# A nanobody interface on Pcc1 from Caldisphaera

The target was the transcription factor Pcc1 from Caldisphaera, or possibly one domain of it. The site combined an exposed strand edge with an adjoining helical face. No experimental data were used, so all structures and effects on binding are computed predictions.

Target sequence: MDKDSVECTAELVIPNKDANAIAKSLTPDNIKDLPSYLDISCKNENDKLICTIRIKDCKDPKRIMSLKNTLDDLLINIRSIIDSMNI

Starting nanobody sequence: QVQLQESGGGLVQAGGSLRLSCAASGRDFSSLIMGWYRQAPGKERELVATIATEDIMIYADSVRGRFTIARDNAKNTVYLQMNSLNPEDTAVYYCNARYRDPRTGERYDYWGQGTQVTVSS

Here is the predicted structure of the unmutated complex.
């Protein structure tokens, strides 16, 4: 079967007492430039925000380069969202 | 220019633990997104974990609950604590540092030379 259709998952972890509020802010509509091949869903667990990231075609060589940049941008955007809440 | 030096690799029995370290120099460490990737023979390099700040991390699902990434900005060092190791974790582990200039959007990508981790059954 075609290996290019593989889906991977990753876990985003943010230990923070305000995890519920952060989870509400991390919807796909609020995350800048989230590509269609990424899906993210978040929940609060014991003062940690745990998000599941689903990545379509994660083994495709063309996707691998863009995925690294996209995850970097995701991390930067999330940091920015959290910083705006704590001011 | 960023230089990365990995250490802590080796041979360990299944179920065991190992801690990798990566010392970074050459750029303000706190501005770097740090990460660990691994590559087994005949496979593509894959993400293990990445950390933007001390409290924002991403883990590959295959290592969730077993591996912990942490950074010490005072020592310019990132760590990977690997617990409950199994033979499928056998690979060369590479330290990675990434920088994105917030004004221009330019991206820089730096790699260490790798450290071998071998998990015996």

Residues are numbered sequentially along each chain, without an antibody numbering scheme. In the starting model, the binder's CDR2 region paired with target strand residues T9 to V13, while CDR3 faced target K68, N69, D72 and D73. Each trial altered the template, the best design up to that point.

## The strand edge and the charged helical face

The first trial combined D55E and M57A in CDR2 and was predicted to be very harmful. Binder D55 had only grazed the target, whereas M57 had hydrogen-bonded to the backbone of target V13 and rested against V13 and P15. The variant could not be placed reliably. Alanine can keep a backbone bond but covers little surface, which may explain the loss.

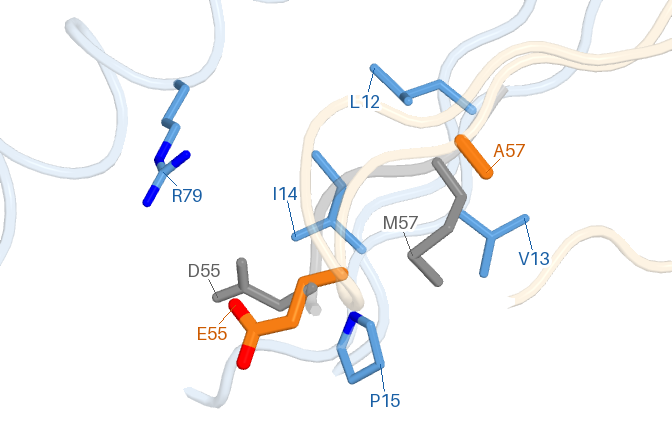
M57A and D55E near target V13, I14 and P15, with old side chains in gray, new ones in orange and target residues in blue. In every panel, a dashed line is a polar contact in that particular model; only those that persist from model to model count as bonds in the text.

Making T53K in CDR2 with R98Q in CDR3 was predicted to be helpful. The lysine lay against target R79, which threonine had scarcely reached. Binder R98 had formed a salt bridge with target D72, but close to the positive K68. Glutamine hydrogen-bonded to D72 instead, and binder N96 gained a hydrogen bond to K68. Relief of repulsion may have outweighed the lost salt bridge and a new approach of binder D109 to the like-charged D72. Both changes entered the template.

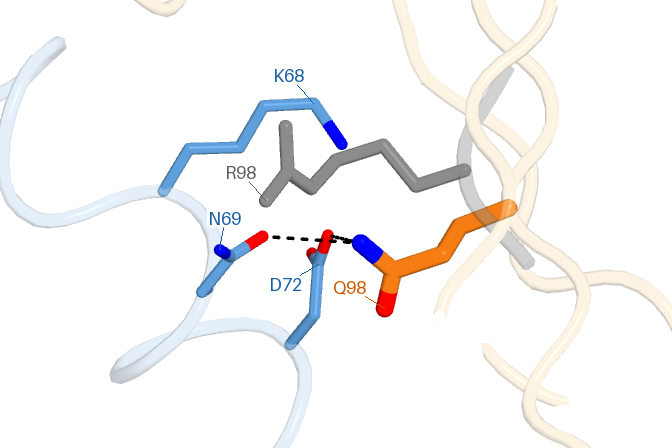
R98Q beside target K68, N69 and D72.

## CDR2 between strand and helix

The trial of I58F with Y59H was predicted to do great harm. Binder I58 had sat among target L12, I53 and L75, while Y59 had bonded to the backbone of target E11 and covered V13. No dependable binding arrangement emerged. A rigid phenyl ring may have crowded the hydrophobic groove, or histidine may have covered the strand less well.

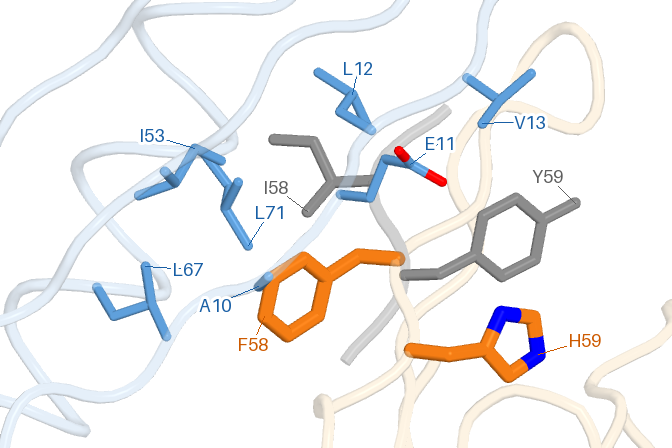
I58F and Y59H among target E11, L12, V13 and I53.

I56R with M57F was also predicted to be severely harmful. Binder I56 had occupied a patch formed by target I14, L75, I78 and R79, and the variant's position was unresolved. Arginine would bring charge into mostly nonpolar surroundings, next to another arginine, while phenylalanine might fit V13 and P15 less readily than flexible methionine.

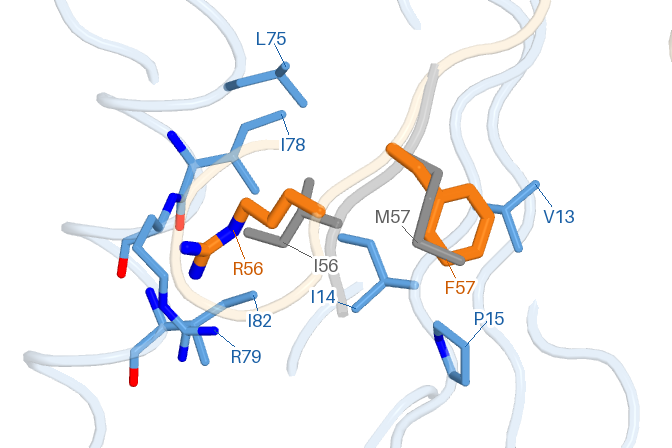
I56R and M57F, laid onto the earlier pose, near target V13, P15, L75 and R79.

A strongly harmful effect was predicted for M57I with the CDR3 change N96Q. The model gave no trustworthy complex. Isoleucine branches close to the backbone and might not reproduce methionine's reach over target V13 and P15. Glutamine could have carried the amide beyond the position from which N96 had bonded to target K68.

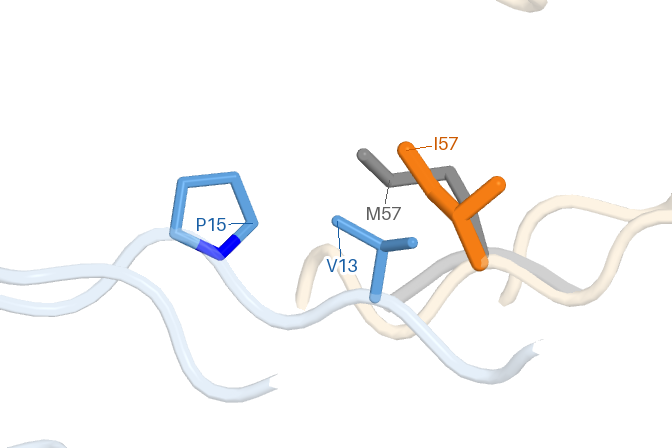
M57I, laid onto the earlier pose, beside target V13 and P15.

The next trial, I56L with N96D, was predicted to be very harmful. Neither new residue kept a consistent contact, and binder M57 lost its side-chain contact with target V13. Aspartate might have been expected to attract target K68, but no such pairing held. Leucine's different branching may also have mattered, since hydrophobicity alone did not preserve the contacts of I56.

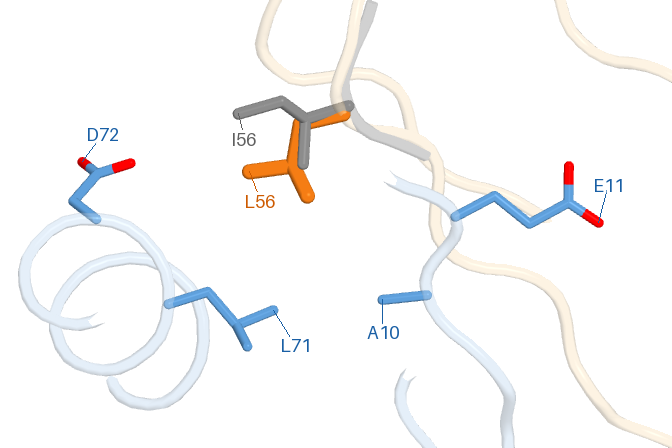
I56L near target A10, E11, L71 and D72, with the old binder laid onto the new pose.

For K53E with I56W, the prediction was again one of great harm. Glutamate formed no lasting contact with target R79 despite its opposite charge. Tryptophan kept the partners of I56 and reached target I82, but the binder shifted. Binder I33, M57 and I58 lost contact with target I76, P15 and I53, respectively, suggesting that the larger ring was accommodated at its neighbours' expense.

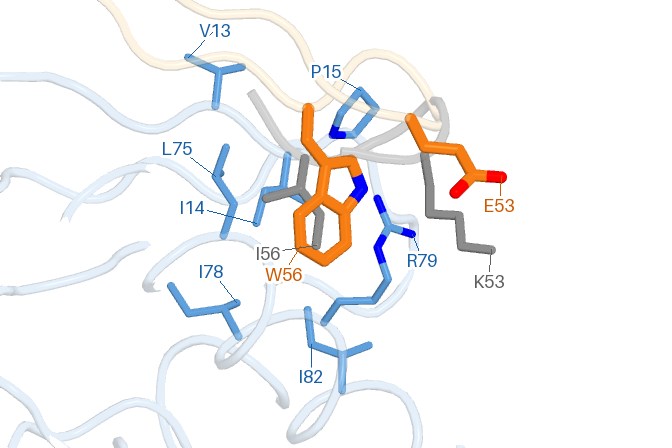
I56W and K53E near target I14, L75, I78, R79 and I82.

## Around target D73, I76 and R79

K53G together with R100K in CDR3 was predicted to be helpful. Glycine gave up nearly all contact with target R79, while K100 retained the arginine's salt bridge to target D73 and its contact with I76. Removing a positive charge beside R79 may have helped, although the contacts did not clearly explain the gain. Both changes were carried into the template.

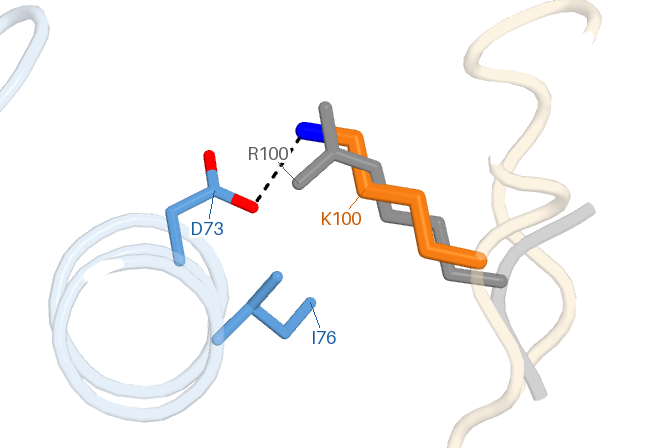
R100K beside target D73 and I76.

Combining S30Y in CDR1 with Y59D was predicted to be highly harmful. Binder S30 had only brushed target R79, and the variant found no credible placement. Aspartate at position 59 removed the ring covering target V13 and would put a negative charge near target E11, either of which could weaken the strand pairing.

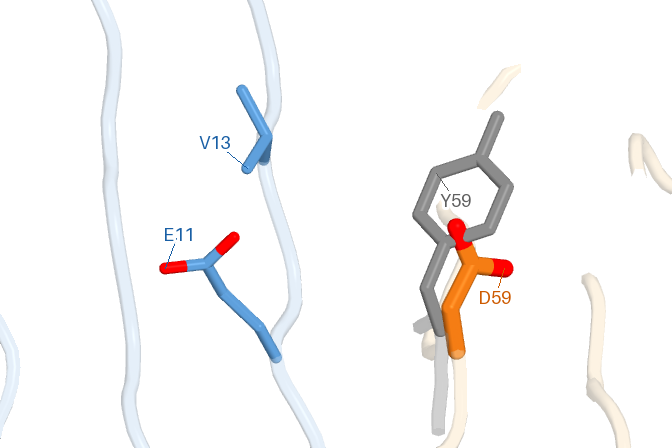
Y59D beside target E11 and V13.

The aromatic pair G53W and Q98F was predicted to cause substantial harm. Tryptophan reached target L75 and R79, and phenylalanine lay against D72 and I76, but the hydrogen bonds that Q98 made in this template to target N69 and D72 were gone. Binder I33, E44 and I56 also lost contact with target I76, I64 and R79, respectively. The added bulk apparently failed to compensate for these losses.

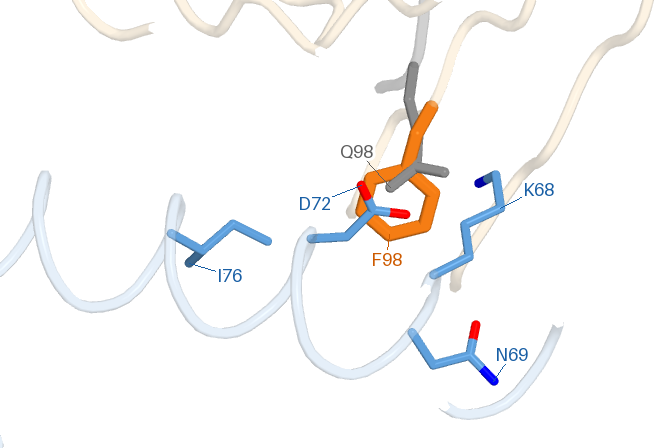
Q98F near target K68, N69, D72 and I76.

## The hydrophobic groove and its polar borders

I58V with Q98R was predicted to be harmless, though no improvement, so the template stayed as it was. Valine kept contact with target L12 and L75 but no longer reached I53 or L71. Arginine restored both the salt bridge to target D72 and the proximity to K68. Binder I56 gained target L12, while it and I33 lost L75. A smaller branched residue thus seemed tolerable at position 58, at least in this pairing.

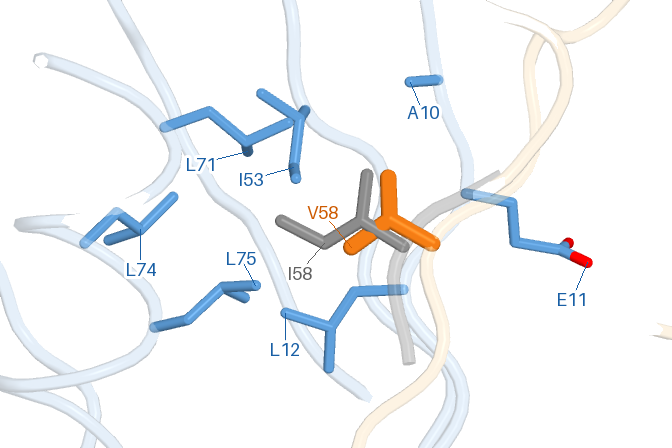
I58V among target L12, I53, L71 and L75.

The outcome predicted for I56W with M57Y was very harmful. The binder shifted, and tryptophan moved toward target L12, I53 and L71, the usual partners of binder I58, while hydrogen-bonding to D72. Tyrosine only skimmed target T9 to E11, and the backbone bond to V13 disappeared. The pattern suggested that CDR2 had slipped along the strand.

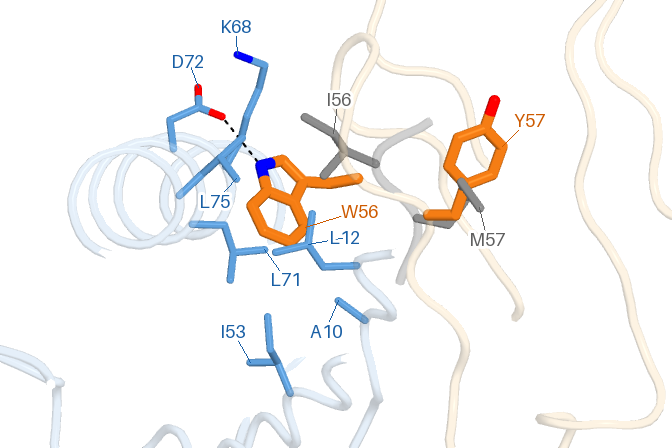
I56W and M57Y near target L12, I53, L71 and D72, with the old binder laid onto the new pose.

Y59L with the CDR3 change R107W was predicted to be markedly harmful. Binder R107 had touched target N69 and formed a salt bridge with D73, which tryptophan cannot make. Leucine also removed the aromatic cover over target V13. As no reliable complex resulted, these possible causes could not be separated.

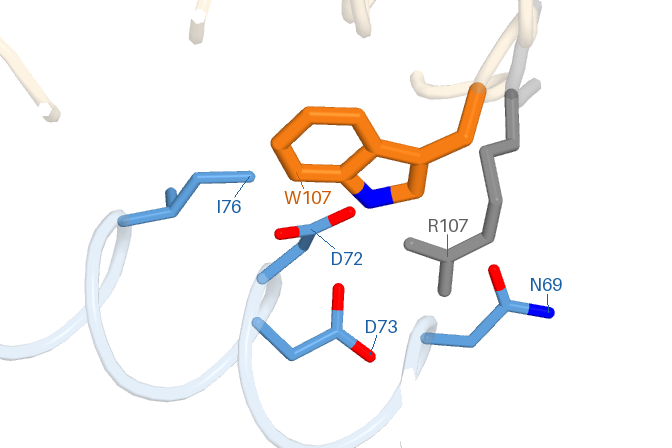
R107W, laid onto the earlier pose, near target N69, D72 and D73.

Pairing I56L with Y59W was likewise predicted to be very harmful. The binder adopted a different orientation, with leucine touching target L71 instead of the patch around I14 and I78. The backbone of residue 59 bonded to target T9 rather than E11. Even these chemically conservative changes apparently altered the strand register.

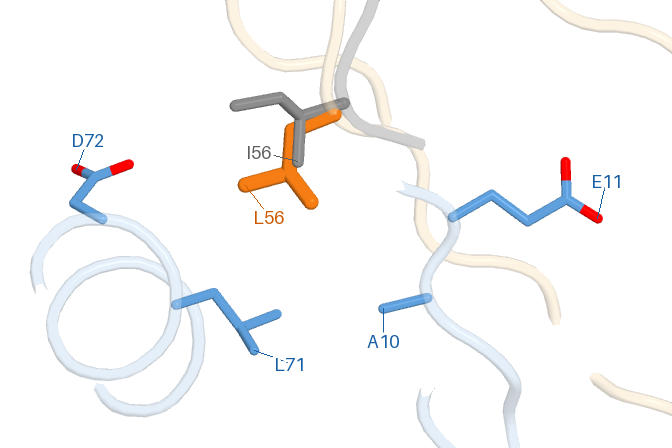
I56L near target A10, E11, L71 and D72, with the old binder laid onto the new pose.

Severe harm was predicted for M57I with I58K, and the binder's location remained uncertain. Lysine would place a charge among target L12, I53, L71 and L75, where it would be costly to strip of water. Isoleucine at position 57 may have contributed by fitting target V13 and P15 poorly.

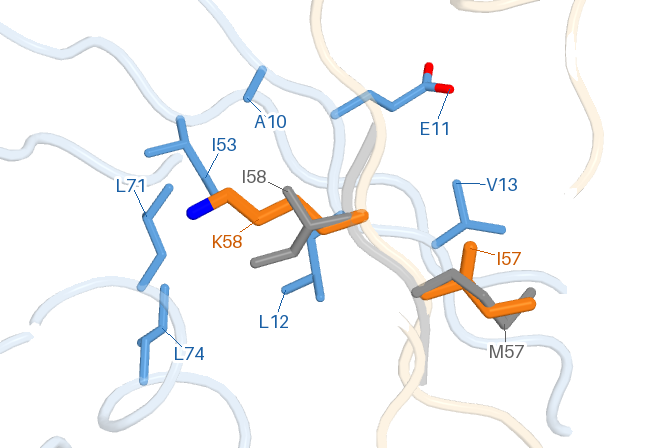
I58K and M57I, laid onto the earlier pose, near target L12, V13, I53 and L71.

Restoring the original arginines through Q98R and K100R was predicted to be harmful. R100 made the same contacts as lysine. R98 regained its salt bridge to target D72 but sat near K68 without the hydrogen bond to N69, and binder N96 lost its packing against K68. Repulsion may have contributed, but Q98R had been tolerated alongside I58V, so it could not take the blame alone.

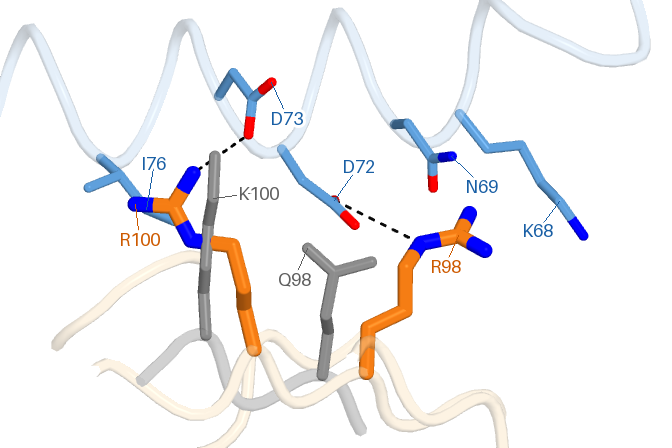
Q98R and K100R near target K68, N69, D72, D73 and I76.

## The interface as a whole

The best design came from the K53G and R100K trial and differed from the start by T53G, R98Q and R100K. It was predicted to be a large improvement, with a confidently modelled interface.

Final nanobody sequence: QVQLQESGGGLVQAGGSLRLSCAASGRDFSSLIMGWYRQAPGKERELVATIAGEDIMIYADSVRGRFTIARDNAKNTVYLQMNSLNPEDTAVYYCNAQYKDPRTGERYDYWGQGTQVTVSS

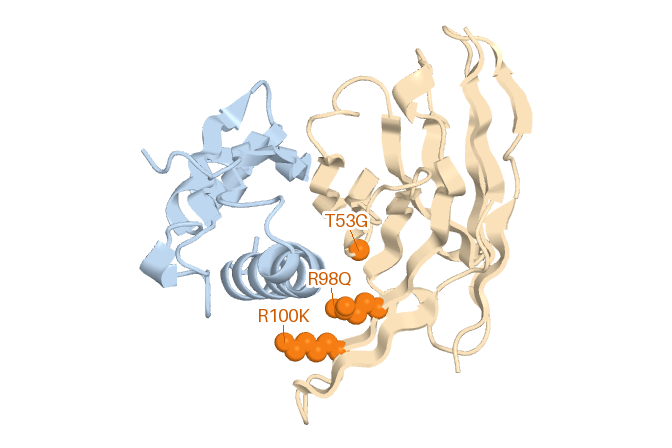
The final complex, with the target in pale blue, the binder in pale orange and side chains that differ from the start as orange spheres.

Because changes always came in pairs, preferences at single positions remain inferences. The predictions favored preserving the backbone pairing of binder M57, Y59 and D61 with target V13, E11 and T9, with methionine and tyrosine covering the strand. They favored isoleucine at binder position 56 and isoleucine, or possibly valine, at 58 to fill the groove beside target L75. Every variant that altered position 56, 57 or 59 was predicted to be much worse.

On the helical face, the predictions favored the neutral amides N96 and Q98 near target K68, N69 and D72, and the positive K100 and R107 opposite D73. Glycine sufficed at binder position 53, beside target R79. They argued against charges in the groove, added aromatic bulk, and any change that moved CDR2 out of register with the target strand.